Mutating an antibody against the RelE toxin

A protein surface that mixes positive and negative charges is an awkward thing to bind, because a side chain attracted to one residue may be repelled by its neighbor. This mostly helical site on the bacterial toxin RelE posed that problem to an antibody Fv, with acidic, basic and hydrophobic side chains all close together. None of the antibodies here was made or assayed, so every structure and every effect on binding is a prediction.

RelE sequence: MRCSLISKVKLGEFWERHSDAEDALRDWYNFASKANWKNLVEVQGRYPKAEAVGNFTVFNIKGNKYRLIADINYSRQTIFVKYILSHAEYNKENWKNDPYF

Starting antibody: VH: QVQLVQSGAEVKKPGASVKVSCKGSGYIFTFRYIHWVRQAPGQRLEWIGEIDPKNGNTKYNQKFKGRVTLTVDISASTAYMELSSLRSEDTAVYYCARQGPQYGLRTLLIWGQGTLVTVSS VL: DVVMTQSPLSLPVTPGEPASISCRSSQSLVDSDGDNLLNWYLQKPGQSPQLLIYGASIRASGVPDRFSGSGSGTDFTLKISRVEAEDVGVYYCMQSDPTGFTFGQGTKVEIK

Computed backbone of the complex, before any changes:
Amino acid sequence: MRCSLISKVKLGEFWERHSDAEDALRDWYNFASKANWKNLVEVQGRYPKAEAVGNFTVFNIKGNKYRLIADINYSRQTIFVKYILSHAEYNKENWKNDPYF
Amino acid sequence: QVQLVQSGAEVKKPGASVKVSCKGSGYIFTFRYIHWVRQAPGQRLEWIGEIDPKNGNTKYNQKFKGRVTLTVDISASTAYMELSSLRSEDTAVYYCARQGPQYGLRTLLIWGQGTLVTVSS
Amino acid sequence: DVVMTQSPLSLPVTPGEPASISCRSSQSLVDSDGDNLLNWYLQKPGQSPQLLIYGASIRASGVPDRFSGSGSGTDFTLKISRVEAEDVGVYYCMQSDPTGFTFGQGTKVEIK
Repeated sequence: MRCSLISKVKLGEFWERHSDAEDALRDWYNFASKANWKNLVEVQGRYPKAEAVGNFTVFNIKGNKYRLIADINYSRQTIFVKYILSHAEYNKENWKNDPYF
Repeated sequence: QVQLVQSGAEVKKPGASVKVSCKGSGYIFTFRYIHWVRQAPGQRLEWIGEIDPKNGNTKYNQKFKGRVTLTVDISASTAYMELSSLRSEDTAVYYCARQGPQYGLRTLLIWGQGTLVTVSS
Repeated sequence: DVVMTQSPLSLPVTPGEPASISCRSSQSLVDSDGDNLLNWYLQKPGQSPQLLIYGASIRASGVPDRFSGSGSGTDFTLKISRVEAEDVGVYYCMQSDPTGFTFGQGTKVEIK
């Protein structure tokens, strides 16, 4: 799957502020950028707790501490990282106001 | 807060060596490359080289190959640049800079305050 | 060796007016991901350089949105939509190829 330039920027900015997330997010990026996921079931093969919420896919990062919210286009083999949130920020659900949700 | 603090100004004679230190704080020192850049009076910025603090691997601008050595002391969170066989043309402000976090997009994001090295006969 | 060429080298501006700085590379700066390995830095008088733009078009954190970068391949532009007094200094483009970094000559922006 191909990650956008904006996704690379968001990952870098997030782990600069949250150094404890860097290794987990780099592992996620390295796996996702090389994956050929056809559907959510294949995503869940590597990330069993990944879930679809609206048009987005939500991943747990560093256990339950962080959430990565992605727009995955399986036919185009592209991923856009939309948000990387703490558990508390995720529960506020402001990310559901995204026009692509 | 991420900071790089450099050692103080130095005055050297031609043929001597200089070693400039750069102490990083506010981040995990082994997570980011340290670069060195100089600026002679009235001249452009000039990249000298880089070091990966995790393993000590270096890359040098060919202009300085053979005269420059980059090192780190991980326990002190400090990078060093040593320049030997100094010439008057080496008179410059020497900066250290920490690479930014962006994957595949190399930046000089955090800069030290600079160290003036003066080489005079 | 990659040669980076800026124009103009001196740019006197009136506050509130736009400014535009050009940077040309002797070879393409597009990497295998399609990203442009081009950064812009500002060195204010008496200060260390600071990152403004990376990836040709991405503003670094804390950089005002009056700064914008554009271009691809060999031709790049930095624009300031409305110059402020604090924007004076020398602007450098830099190519960030894996083999080593190269800066342009700099463009001195000053209030006239």

HC and LC mark the antibody's heavy and light chains, with residues numbered sequentially along each. Every mutant was built on and compared with the template, meaning the best design up to that point.

The first mutant, HC R32H in CDR-H1, scored far below the starting template. The arginine had formed salt bridges with RelE E16 and E22, despite lying near the toxin's positive R26. Histidine is shorter and mostly neutral, so it probably could not replace those bridges, and the mutant could not be placed on the target with confidence.

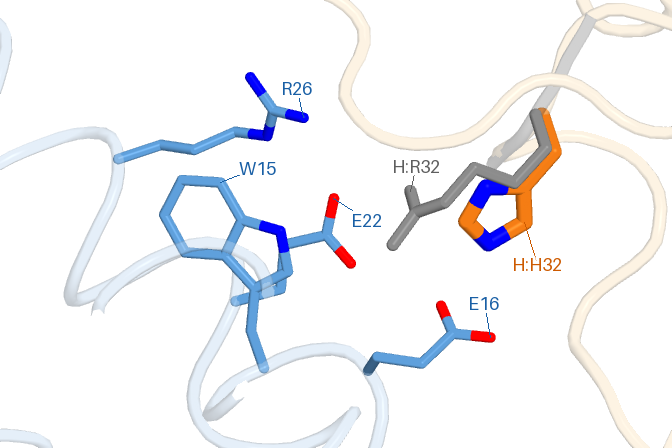
HC R32H laid onto the template's pose, with the old side chain in gray, the new one in orange, and RelE W15, E16, E22 and R26 in blue. Only one of the repeated predictions is pictured each time, with dashes for its possible hydrogen bonds; only those that persist from model to model count as bonds in the text.

HC R32K, which kept the positive charge, was predicted to bind far worse. It too lacked a reliable pose. Charge alone thus seemed insufficient: spanning RelE E16 and E22 may take arginine's broad guanidinium group, which donates hydrogen bonds over a wider reach than lysine's amine.

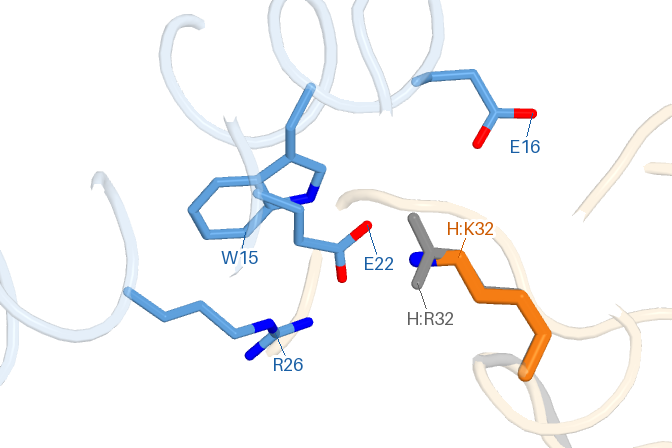
HC R32K laid onto the template's pose, beside RelE W15, E16, E22 and R26.

In CDR-L1, LC D33Y was predicted to diminish binding sharply. The aspartate had made a salt bridge with RelE K8 and a backbone hydrogen bond to RelE R2. No dependable complex emerged with tyrosine, a bulky, neutral residue with no charge to offer the lysine.

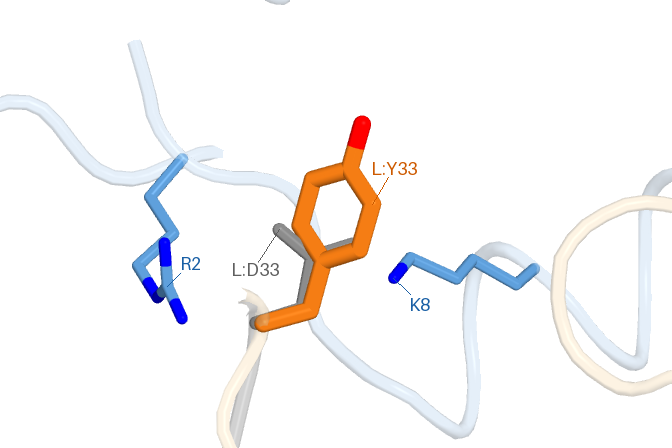
LC D33Y overlaid on the template's pose, near RelE R2 and K8.

HC P101T, in CDR-H3, scored far below the template. Proline had rested against RelE G12 and E16, with its backbone hydrogen-bonded to RelE W15. The threonine mutant's placement was uncertain. A glycine leaves a shallow spot on a helix, and proline's compact ring may have filled it while holding the loop in shape.

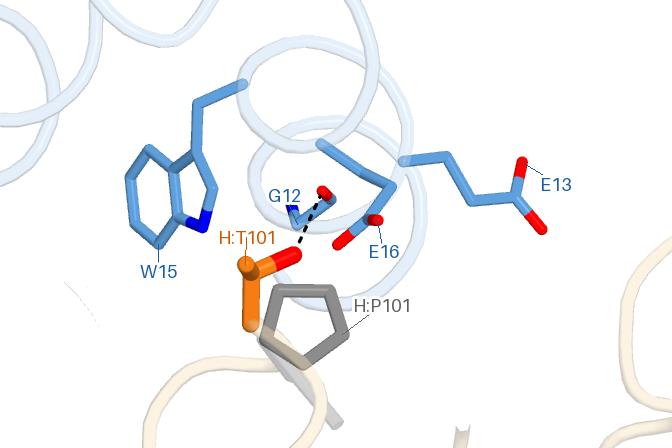
HC P101T with RelE G12, E13, W15 and E16.

Back in CDR-H1, HC F31R was predicted to boost binding greatly. Phenylalanine had merely leaned on RelE E22, whereas arginine formed salt bridges with both E22 and its neighbor D23. A cation apparently suited this acidic patch much better than a nonpolar ring did. This mutant became the template.

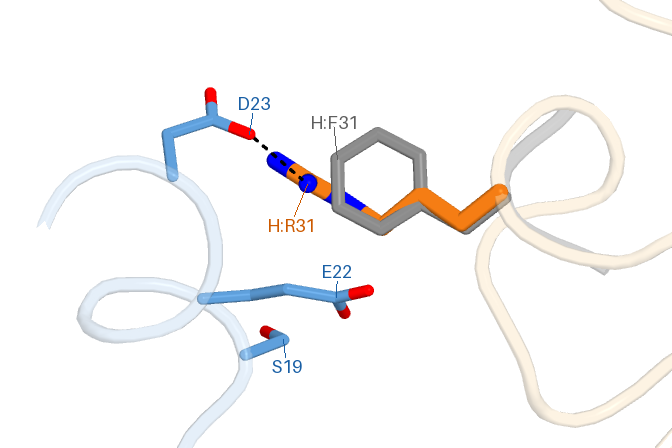
HC F31R with RelE S19, E22 and D23.

At the same position, HC R31K scored about level with the new template. Lysine kept the salt bridge to RelE D23, lost the one to E22 and added a hydrogen bond to the toxin's backbone at S19. Unlike HC position 32, this one seemed to accept either positive side chain. Arginine stayed.

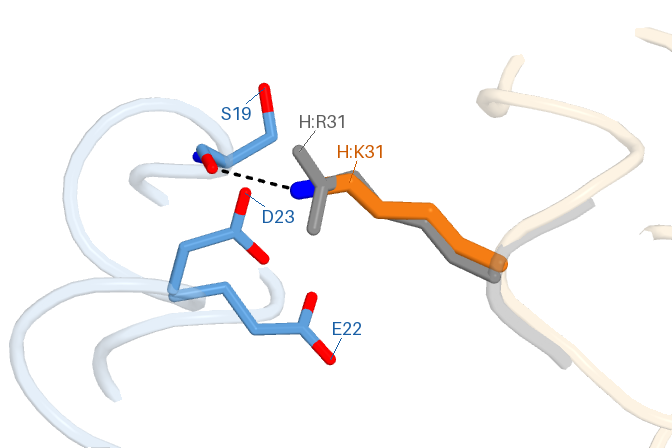
HC R31K beside RelE S19, E22 and D23.

HC P101H was predicted to bind worse. Histidine preserved proline's contacts and added a hydrogen bond to RelE E16, while HC Y103 came to rest against RelE R26. However, HC R98 lost its salt bridge to that same E16, and HC L105 lost its packing against RelE K8. The new contacts seem to have been worth less than the ones they displaced.

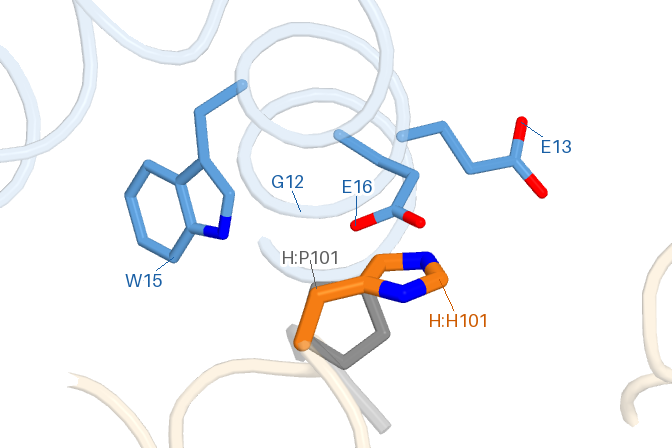
HC P101H with RelE G12, E13, W15 and E16.

LC G100P, in CDR-L3, scored above the template and was carried forward. Neither glycine nor proline made lasting contact with RelE, so the contacts did not explain the gain. Proline restricts the backbone, and one possibility is that it steadied the loop in a useful shape.

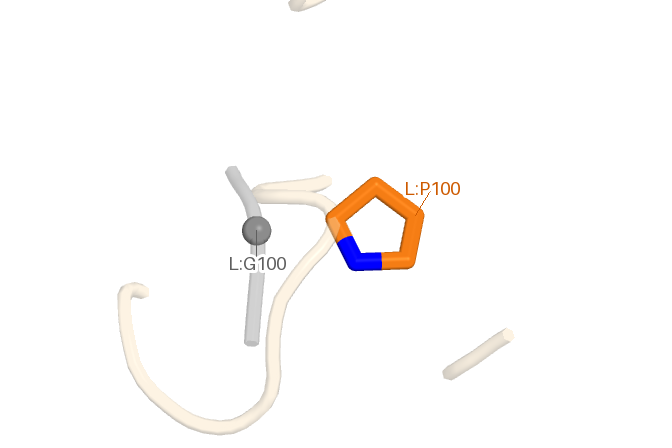
LC G100P, with no RelE residue close enough to be drawn.

The framework mutation LC Y54I left predicted binding about unchanged. Tyrosine had packed against RelE V9, while isoleucine only grazed the toxin's L5 and V9. Elsewhere, HC Q102 settled against RelE V9 and HC R31 gained a hydrogen bond to the backbone of RelE S19, but HC L105 and LC D33 stopped packing against RelE K8. These shifts may have canceled out, and the template kept its tyrosine.

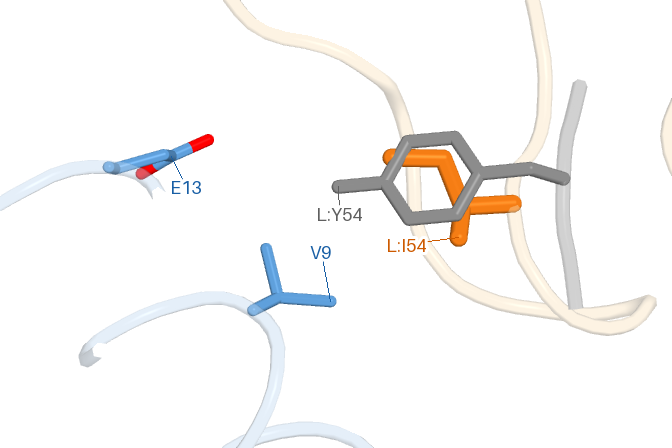
LC Y54I with RelE V9 and E13.

HC R98N, at the base of CDR-H3, was predicted to diminish binding severely. Arginine had formed a salt bridge with RelE E16, which the short, neutral asparagine could not reproduce, and no trustworthy pose was found. HC R32 alone was apparently not enough to anchor that glutamate.

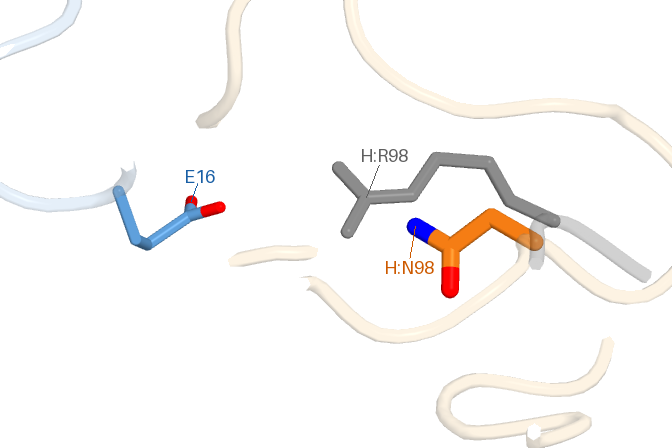
HC R98N with RelE E16.

Further along that loop, HC Q102R scored far below the template. Glutamine had only brushed RelE K8, V9, G12 and E13, and the mutant had no well-defined binding position, so the contacts gave little explanation. Arginine may have been too large for the space, or been repelled by the toxin's K8.

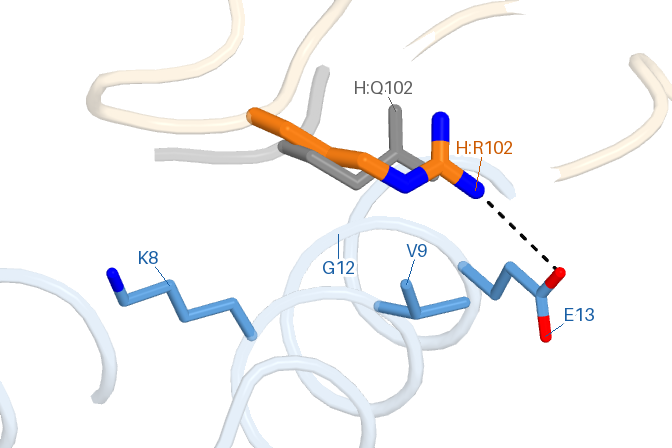
HC Q102R among RelE K8, V9, G12 and E13.

LC D33Y, now on the template carrying HC F31R and LC G100P, was predicted to bind far worse. This time there was a pose to inspect. The backbone hydrogen bond to RelE R2 survived, but the salt bridge and packing with RelE K8 disappeared. Packing was also lost between HC R31 and RelE E22, and between LC D35 and RelE L5. The aspartate's value therefore seemed to lie in its side chain.

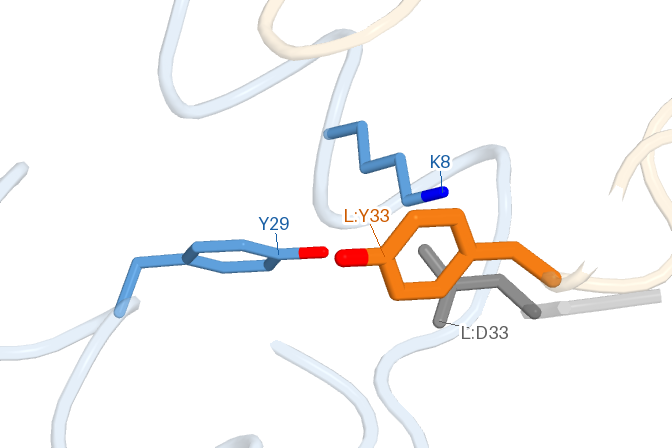
LC D33Y with RelE K8 and Y29.

HC R32F scored far below the template. Phenylalanine is flat, like arginine's tip, but cannot form salt bridges with RelE E16 and E22, and it yielded no convincing complex. Removing the like charge near RelE R26 apparently did not make up for that loss.

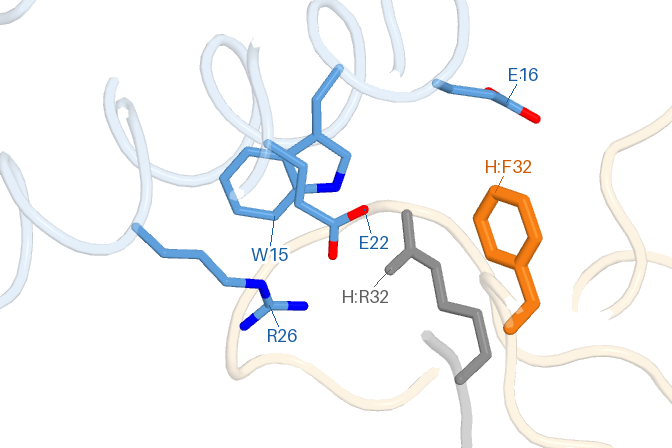
HC R32F with RelE W15, E16, E22 and R26.

The double mutant LC D31N/I58Y was predicted to bind worse. In CDR-L1, the aspartate had lightly touched RelE K8, whereas asparagine made no consistent contact. In CDR-L2, isoleucine had covered RelE L5 and V9, but tyrosine packed against V9 alone. LC D35 also lost its packing against RelE L5, although HC R31 gained a hydrogen bond to the backbone of RelE S19. Poorer hydrophobic coverage or weaker attraction to the lysine could have been responsible, as neither mutation was tried alone.

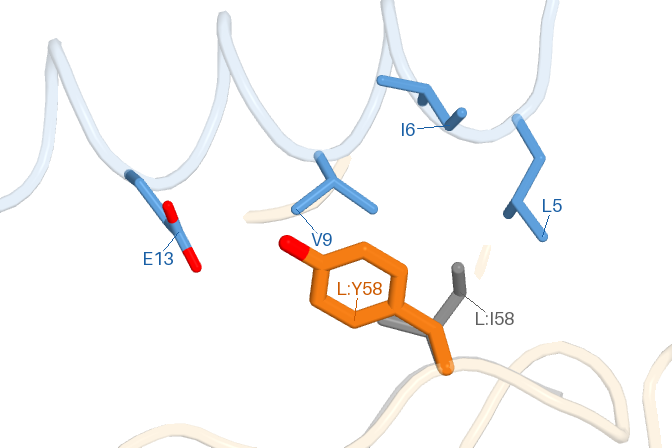
LC I58Y with RelE L5, I6, V9 and E13.

HC Y103D/G104T, in CDR-H3, was predicted to boost binding and became the template. Tyrosine had packed against RelE W15 and Y29 and hydrogen-bonded to the toxin's N30. Aspartate exchanged all this for a salt bridge with RelE R26. Next door, threonine hydrogen-bonded to RelE K8, where glycine had made no stable contact. New hydrogen bonds also joined HC R31 to the backbone of RelE S19, the HC P101 backbone to RelE R26, and HC Q102 to the backbone of RelE K8. This polar network plausibly outweighed the lost aromatic packing, though the credit could not be divided between the mutations.

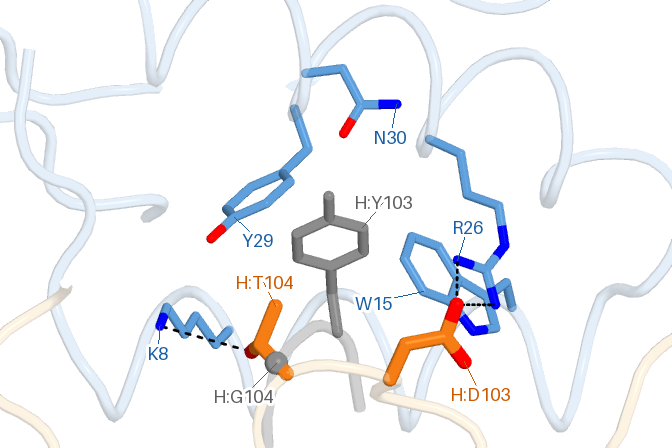
HC Y103D/G104T with RelE K8, W15, R26, Y29 and N30.

On this template, HC R32H was predicted to bind far worse. Histidine made no persistent contact with the toxin, so the salt bridges from this position to RelE E16 and E22 were gone. HC Q102 also lost its hydrogen bond to the backbone of RelE K8. The altered CDR-H3 had evidently not made the arginine dispensable.

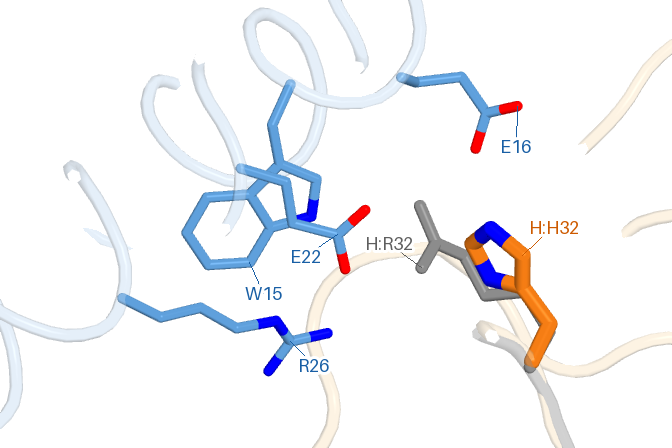
HC R32H beside RelE W15, E16, E22 and R26.

The best design overall combined HC F31R/Y103D/G104T with LC G100P. It scored far above the starting antibody, and its interface was predicted with confidence.

Final antibody: VH: QVQLVQSGAEVKKPGASVKVSCKGSGYIFTRRYIHWVRQAPGQRLEWIGEIDPKNGNTKYNQKFKGRVTLTVDISASTAYMELSSLRSEDTAVYYCARQGPQDTLRTLLIWGQGTLVTVSS VL: DVVMTQSPLSLPVTPGEPASISCRSSQSLVDSDGDNLLNWYLQKPGQSPQLLIYGASIRASGVPDRFSGSGSGTDFTLKISRVEAEDVGVYYCMQSDPTPFTFGQGTKVEIK

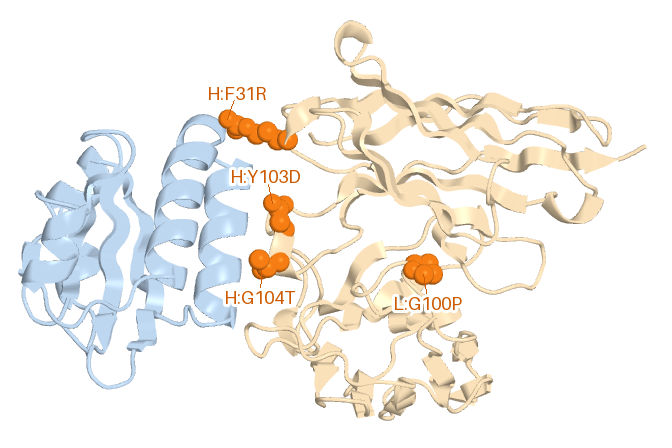
The whole final complex, with RelE in pale blue, the antibody in pale orange and the side chains that differ from the start as orange spheres.

Taken together, the predictions favored a binder that matched RelE's charges patch by patch. The toxin's acidic E16, E22 and D23 called for arginines at HC 32 and HC 98, and for arginine or lysine at HC 31. Its basic residues were met by aspartates, with LC D33 and LC D35 facing RelE K8 and HC D103 facing RelE R26, the last favored as a pair with HC T104. Nonpolar packing came from HC P101 against RelE G12, and from HC L105, LC I58 and LC Y54 over the patch formed by RelE L5 and V9, with isoleucine tolerated at LC 54. Away from direct contact, proline was preferred to glycine at LC 100.

The predictions argued against removing the charge at HC 98 or LC 33, placing arginine at HC 102, or exchanging HC P101 for threonine or histidine. They also disfavored every replacement tried for HC R32, even lysine, which suggested that this part of RelE needs a particular side-chain shape as well as a positive charge.